User: A tryptophan on the target DndE, a DNA sulfur modification protein, lies against this helical, 78-residue minibinder. What surrounds it?

The target is: MTLNKLHNTTIVSTELTHSRIKKLATKIGVSEDIISRLALGISIREGPVSDEWVPTKFNDEIIPESINSGKSLKGKTLFKNELALWMVLLSNKEGKMDSIEAARRKFILHWERGVEIITKEDNGEDWINLIASLYSPQDSQ

The starting binder is: MSRRERVYKLYKDLKDFAASRKNLSSDQIAEILELFTQILVLFEIVDEGIDLSEDQEKKLDKVIESIRRRLKKLEASS

The predicted pose of the binder on its target:
Amino acid sequence: MTLNKLHNTTIVSTELTHSRIKKLATKIGVSEDIISRLALGISIREGPVSDEWVPTKFNDEIIPESINSGKSLKGKTLFKNELALWMVLLSNKEGKMDSIEAARRKFILHWERGVEIITKEDNGEDWINLIASLYSPQDSQ
Amino acid sequence: MSRRERVYKLYKDLKDFAASRKNLSSDQIAEILELFTQILVLFEIVDEGIDLSEDQEKKLDKVIESIRRRLKKLEASS
């Protein structure tokens, strides 16, 4: 399997995930690819994601009218120079990927689930507290 | 020092740095988040005991060293 093909592919989210990413990036003051990369790590750490997983819109969540499409993100932007490590992590949690397309689909699911996890845990507090609550190396149940 | 201990120490140092600062620029916040993301990935790899090739182990060590240098640079700039 040629890993460089993932660098050249494009992933596309739902409009709901696009809205969530934009709000988080604006709140924290960083680019959307940084939010996306963090979300990806958080979701893969949680374990496998169902092929049927879809994001759940929360009460009072509003998609701005300016959001009329999903977010598009190139693999080069998402993975930067660490694609091999991302593949090791994904394969450990999901099992060996049979194809580039299978990996691409799993990364999309993890991307969207990770954004939802961050959004669900965001209670309006400082972004450092949000990140600290999402990342804890010692807790497993 | 084991890889697990090295990665855990990076996490602690970055968390303590981030928690101690009030007036971080957007570039500093971006760097902190990038480092947290990399530490998250590294910790899962080293804590799960994943079998790595010799080349993958060398890449892992280089990433750990890169994070330490970037954290030192971040600490020095503030």

Reply: That is W127, which joins the target's V30, I34 and I131 in a hydrophobic patch beneath the binder's second helix. Every structure and outcome here comes from a prediction model, with no binding measured. Each trial is compared with the template, meaning the best design so far.

User: The first trial combines A30→N and E44→D. Binder A30 grazes target V30 and I34, while E44 packs against R45 and L89 and forms salt bridges with R45 and K93. Would ordering this give me a better binder?

Reply: No, it is predicted to be far worse. The model finds no reliable placement for the binder, and either substitution could be responsible.

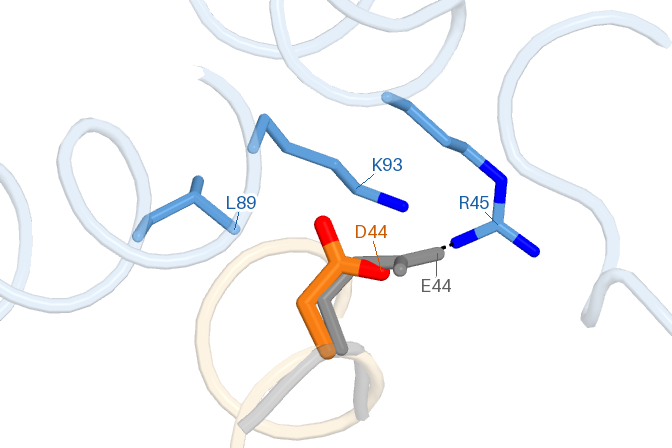
E44→D beside target R45, L89 and K93, with the old side chain gray, the new one orange and target residues blue. Here and below, any dashes link polar atoms that lie close in one sampled model; only those that persist from model to model count as bonds in the text.

User: A19, in the first helix, only brushes target I128. Is A19→R a stronger binder than the template?

Reply: Yes, it is predicted to be stronger, and it becomes the template. R19 packs on target I128 and hydrogen bonds to N129. Arginine's long stem and polar tip probably reach surface that alanine cannot.

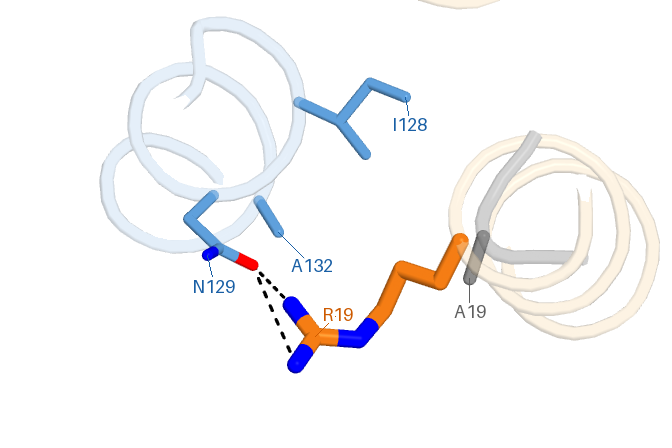
A19→R with target I128, N129 and A132.

User: Now A30→N comes without E44→D, at that light contact with target V30 and I34. Would you keep it or drop it?

Reply: Drop it from this template; predicted binding suffers badly. Again no trustworthy complex emerges. Asparagine seems poorly accommodated among the present neighbors, though there are no contacts to show why.

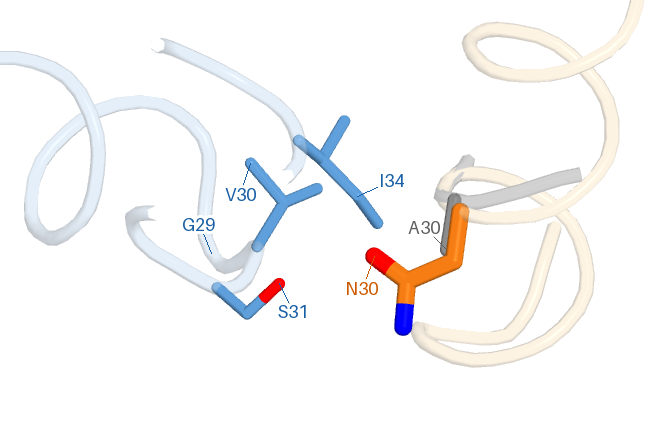
A30→N with target G29, V30, S31 and I34.

User: Next are L24→I and E34→D. Loop residue L24 skims target W127, and E34 packs on target I34 and pairs with R37 and K80. Tighter or looser?

Reply: Looser, by prediction. I24 still skims W127, and D34 keeps the salt bridges but loses the packing. Binder V63 gains contact with target L85, while R19 loses its bond to N129. The shorter acid may fit less well, but the substitutions cannot be separated.

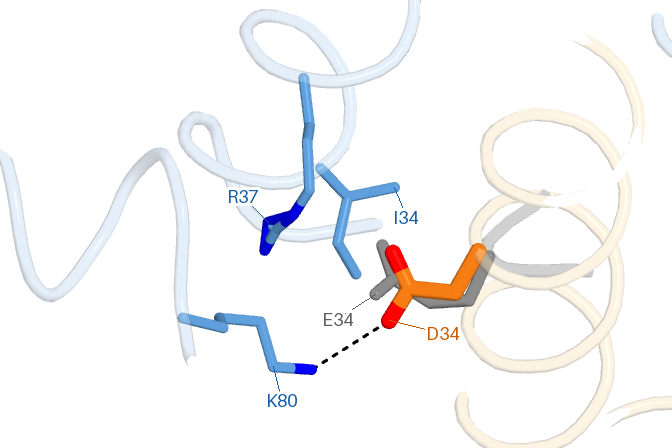
E34→D with target I34, R37 and K80.

User: Y11, in the first helix, packs on target Y135 and P137 and hydrogen bonds to the Y135 backbone. What's the likely effect of Y11→M?

Reply: A predicted loss in binding. M11 makes only glancing contact with Y135, and R19's bond to target N129 disappears. A flexible chain probably cannot replace a flat ring resting against tyrosine and proline.

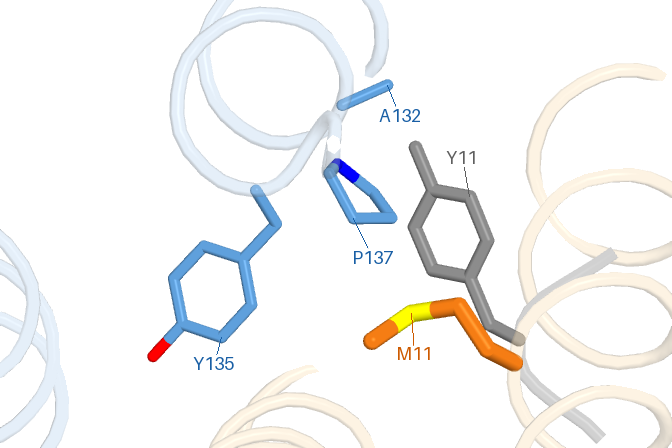
Y11→M with target A132, Y135 and P137.

User: I29, early in the second helix, packs on target V30 and W127, and E44 pairs with R45 and K93. Would I29→V with E44→D strengthen the grip?

Reply: No, the modelled grip weakens. V29 keeps the same partners, and D44 keeps its salt bridges and adds packing on K93. Both side chains are smaller, but the contacts do not explain the loss.

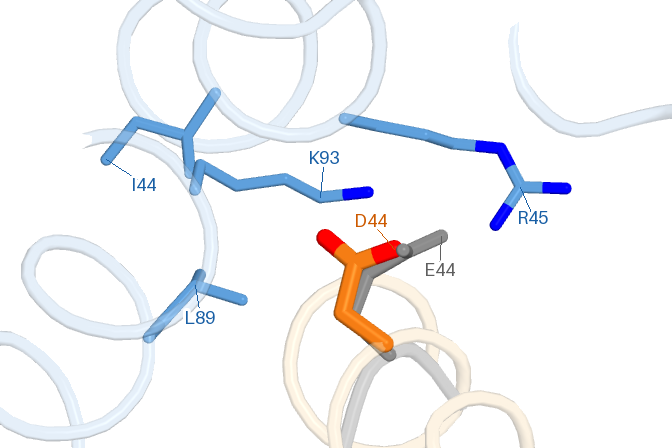
E44→D with target R45, L89 and K93.

User: In the second helix, F36 packs on target I131 and Y135, with a backbone hydrogen bond to the latter, and F43 rests on P137. Would ordering F36→Y with F43→V get me a better binder?

Reply: No, a worse one is expected. Both positions keep their packing partners, but that hydrogen bond goes, as does R19's. Binder L52 and K59 pick up target V88 and N81, suggesting a shifted fit. Either the added hydroxyl or the lost ring could be the cause.

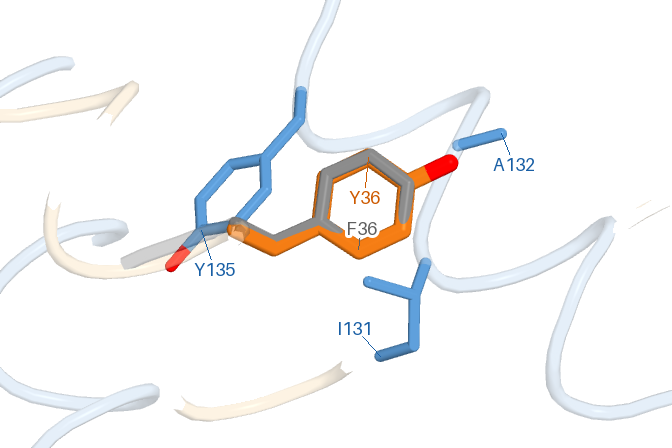
F36→Y with target I131, A132 and Y135.

User: This trial pairs I29→R with A30→N. I29 lies on target V30 and W127, and A30 grazes V30 and I34. Is the variant stronger than the template?

Reply: Yes, it is predicted to be far stronger, and both substitutions join R19 in the template. R29 still packs on W127 and hydrogen bonds to the target's I28 backbone. N30 packs on V30 and bonds to the backbone and side chain of S31. Farther away, binder R4 gains a bond to the D139 backbone.

Asparagine was very costly beside I29, so R29 may position this end of the helix so that N30 can find polar partners. Without a test of I29→R alone, the credit belongs to the pair.

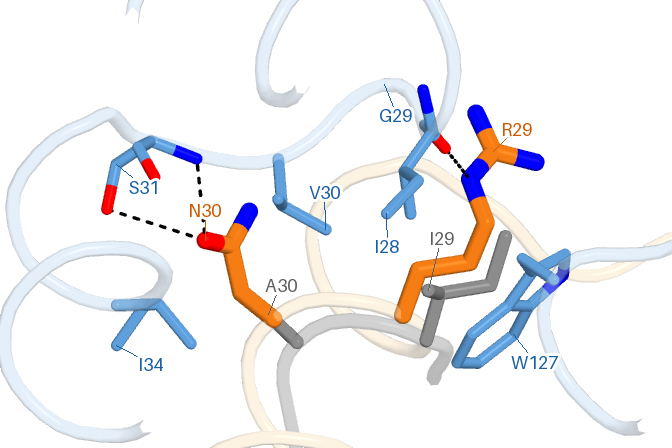
I29→R and A30→N with target I28, V30, S31 and W127.

User: L40, midway along the second helix, packs on target G41, I42, R45 and Y135. Would you keep or drop L40→N?

Reply: Drop it; computed binding falls sharply. N40 hydrogen bonds to R45 and the G41 backbone and still touches Y135, but leaves I42. Binder Y11 and K15 gain contacts with target A132, while R4 loses its bonds to Q138 and D139. The new polar bonds probably cannot repay the loss of a leucine filling this hollow.

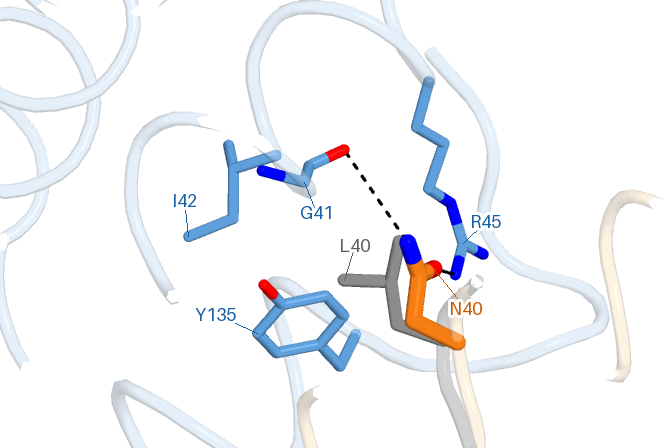
L40→N with target G41, I42, R45 and Y135.

User: Suppose L40→N, in that same hollow, comes with E48→L, where E48 forms a salt bridge with target K93. Tighter or looser?

Reply: Much looser, according to the model. N40 bonds to R45 and touches Y135, and L48 trades the salt bridge for packing on N92. Binder Y8 and Y11 also lose packing on the target's tail. L40→N is costly enough alone that little can be said about E48→L.

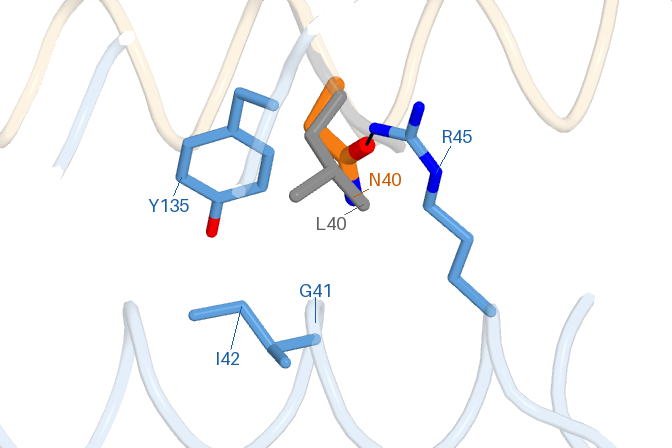
L40→N with target G41, I42, R45 and Y135.

User: V41, in the second helix, sits against target W86 and L89. What's the likely effect of V41→L?

Reply: No real change is predicted, so the template stays. L41 keeps L89 but not W86, binder I45 gains L89, and T37 loses target L38. The patch seems to accept either aliphatic side chain.

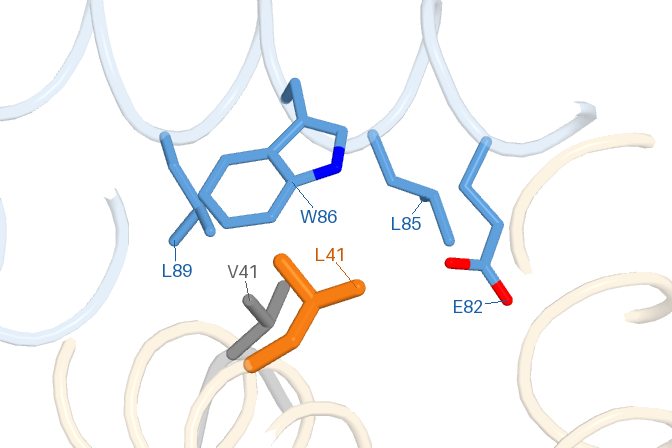
V41→L with target L85, W86 and L89.

User: Q56, in the third helix, just reaches target V88. Would Q56→H strengthen the grip?

Reply: No, predicted binding stays roughly where it is. H56 only brushes A84 and V88, so the position is probably too peripheral for this substitution to matter.

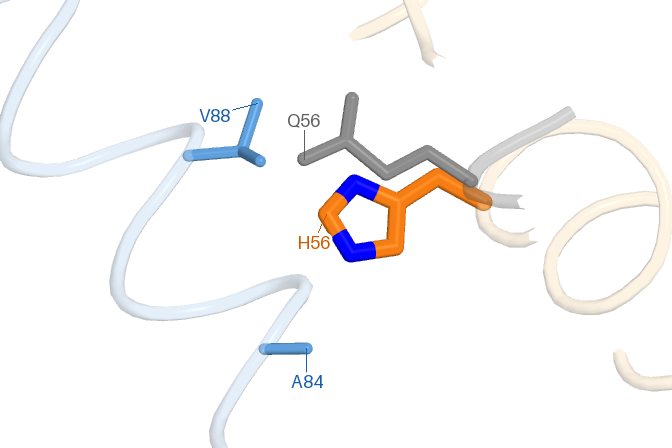
Q56→H with target A84 and V88.

User: L33, in the second helix, packs among target V30, I34, L38, W127 and I131. Would ordering L33→N give me a better binder?

Reply: No, the prediction is far worse, with no dependable binding arrangement. Those neighbors are all nonpolar, so an amide would probably give up water without finding hydrogen bond partners.

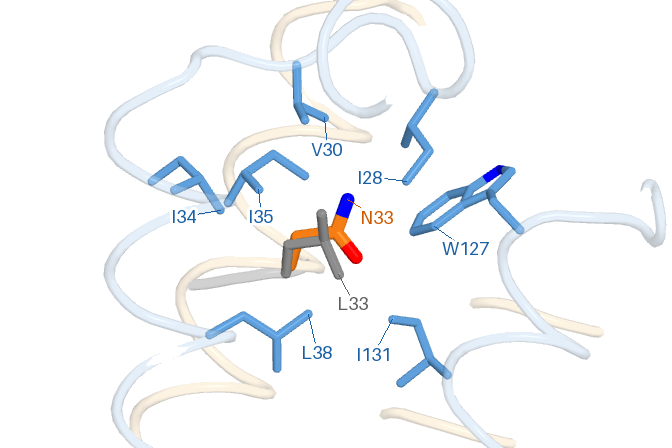
L33→N, laid onto the earlier design's pose, with target V30, I34, L38, W127 and I131.

User: Take V41→L with E44→D. V41 touches target W86 and L89, and E44 touches L89 and pairs with R45 and K93. Is that stronger than the template?

Reply: No, it is predicted to be equivalent. L41 holds both W86 and L89 here, and binder I45 gains L89. D44 keeps R45 and L89 but loses the K93 bridge. This stretch appears to tolerate modest changes in length.

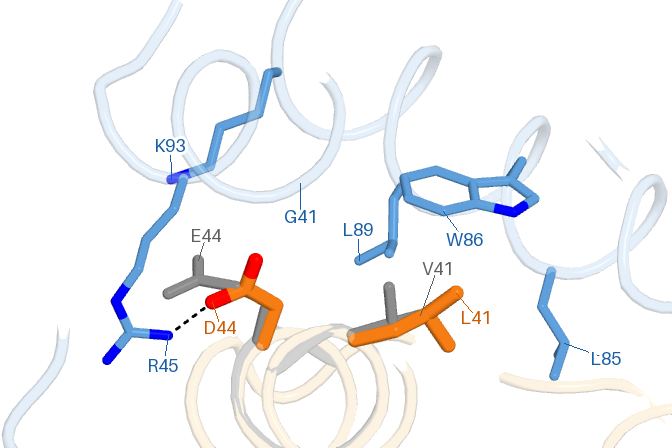
V41→L and E44→D with target R45, W86, L89 and K93.

User: And E44→D alone, shortening the acid that links target R45 and K93? Keep or drop?

Reply: Either way; modelled binding doesn't shift, and the template retains E44. D44 packs on R45 and L89 and bridges only to R45. The K93 link seems dispensable here, perhaps because binder E48 also serves that lysine in the template.

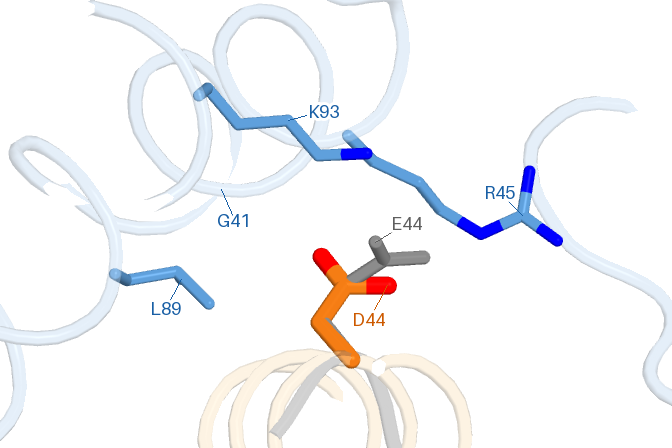
E44→D with target R45, L89 and K93.

User: Y8, in the first helix, packs on Q138 and D139 in the target's tail. Is Y8→F tighter or looser?

Reply: Neither; predicted affinity matches the template. F8 keeps the same packing, suggesting that the hydroxyl adds little. Elsewhere, binder N30 loses its bond to the S31 side chain and E34 its packing on target I34, at no evident cost.

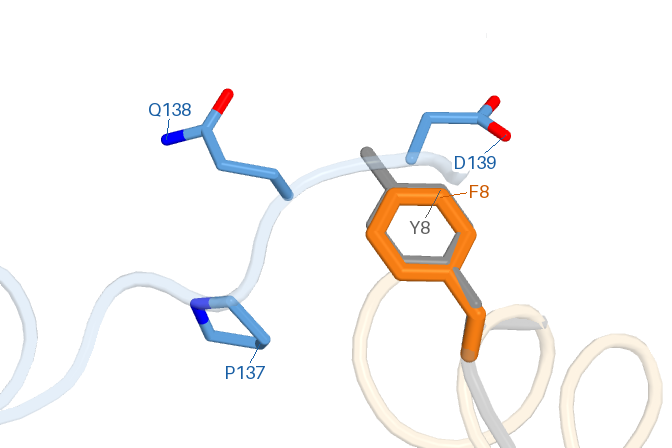
Y8→F with target P137, Q138 and D139.

User: Binder N30 packs on target V30 and hydrogen bonds to S31. What's the likely effect of N30→L?

Reply: A large predicted loss, with no convincing placement of the binder. Leucine is similar in size but cannot make those bonds, so it may crowd the target's backbone while leaving its polar groups unpaired.

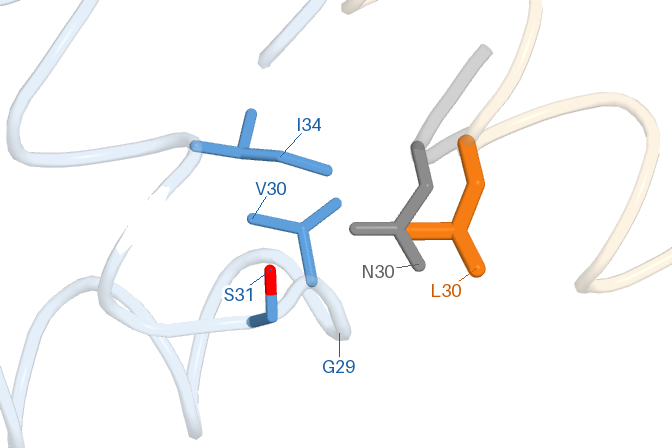
N30→L with target G29, V30, S31 and I34.

User: Would E44→D with Q56→H strengthen the grip? E44 pairs with target R45 and K93, and Q56 skims V88.

Reply: No, computed binding stays about level. D44 keeps R45 and L89 without the K93 bridge, and H56 packs on A84. Each substitution is neutral alone, and combining them appears to add nothing.

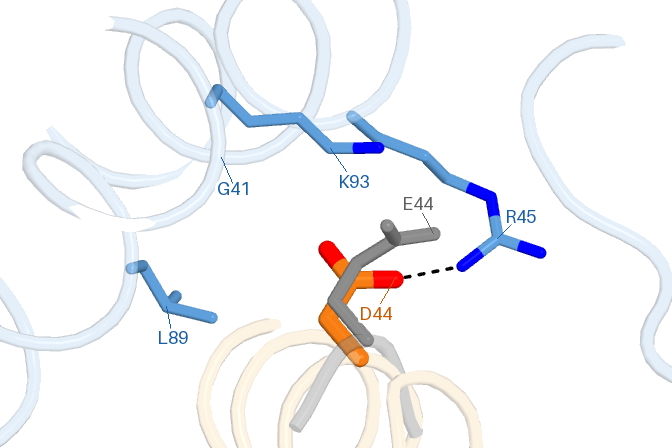
E44→D with target R45, L89 and K93.

User: Would ordering L40→T give me a better binder? L40 fills the space among target G41, I42, R45 and Y135.

Reply: No, a far worse one is predicted. T40 touches only Y135, while binder R4 loses its bonds to the target's tail and Y8 loses Q138. Like asparagine, threonine is probably too small and polar to fill the hollow.

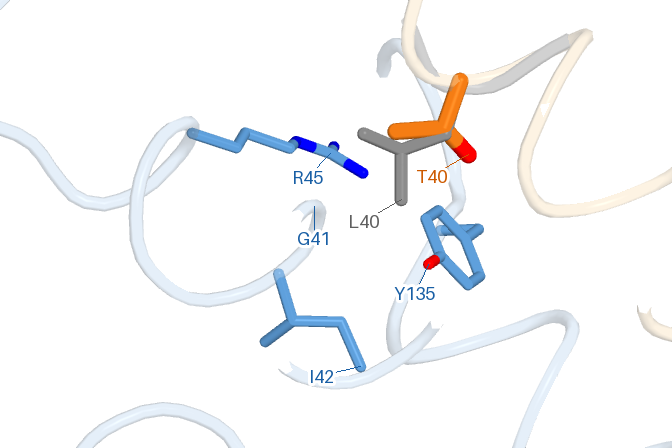
L40→T with target G41, I42, R45 and Y135.

User: Which design comes out best overall?

Reply: The one carrying A19→R, I29→R and A30→N, which is predicted to bind far better than the start.

Its sequence is: MSRRERVYKLYKDLKDFARSRKNLSSDQRNEILELFTQILVLFEIVDEGIDLSEDQEKKLDKVIESIRRRLKKLEASS

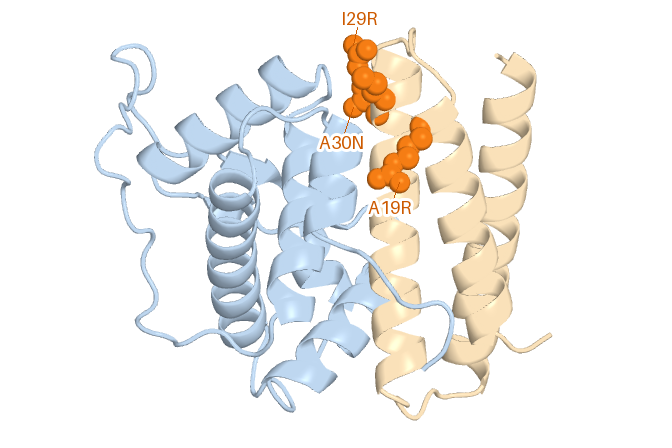
The whole final complex, with the target pale blue, the binder pale orange and side chains that differ from the start as orange spheres.

User: So what does this target want from a binder?

Reply: The predictions favor hydrophobic anchors on the binder's second helix: L33 in the patch around target W127, and L40 against G41, I42, R45 and Y135. On the first helix, they favor tyrosine over methionine at 11, against target Y135 and P137.

At the edges, they favor polar side chains that reach a partner: R19 for target N129, and R29 together with N30 for the I28 backbone and S31. There is some freedom elsewhere, with valine or leucine at binder position 41, either acid at 44, tyrosine or phenylalanine at 8, and glutamine or histidine at 56.

They argue against small polar residues at 33 or 40, leucine at 30, and N30 beside the original I29. Binder L24, E34, F36 and F43 are also safest left alone, although their replacements lose ground only in paired trials.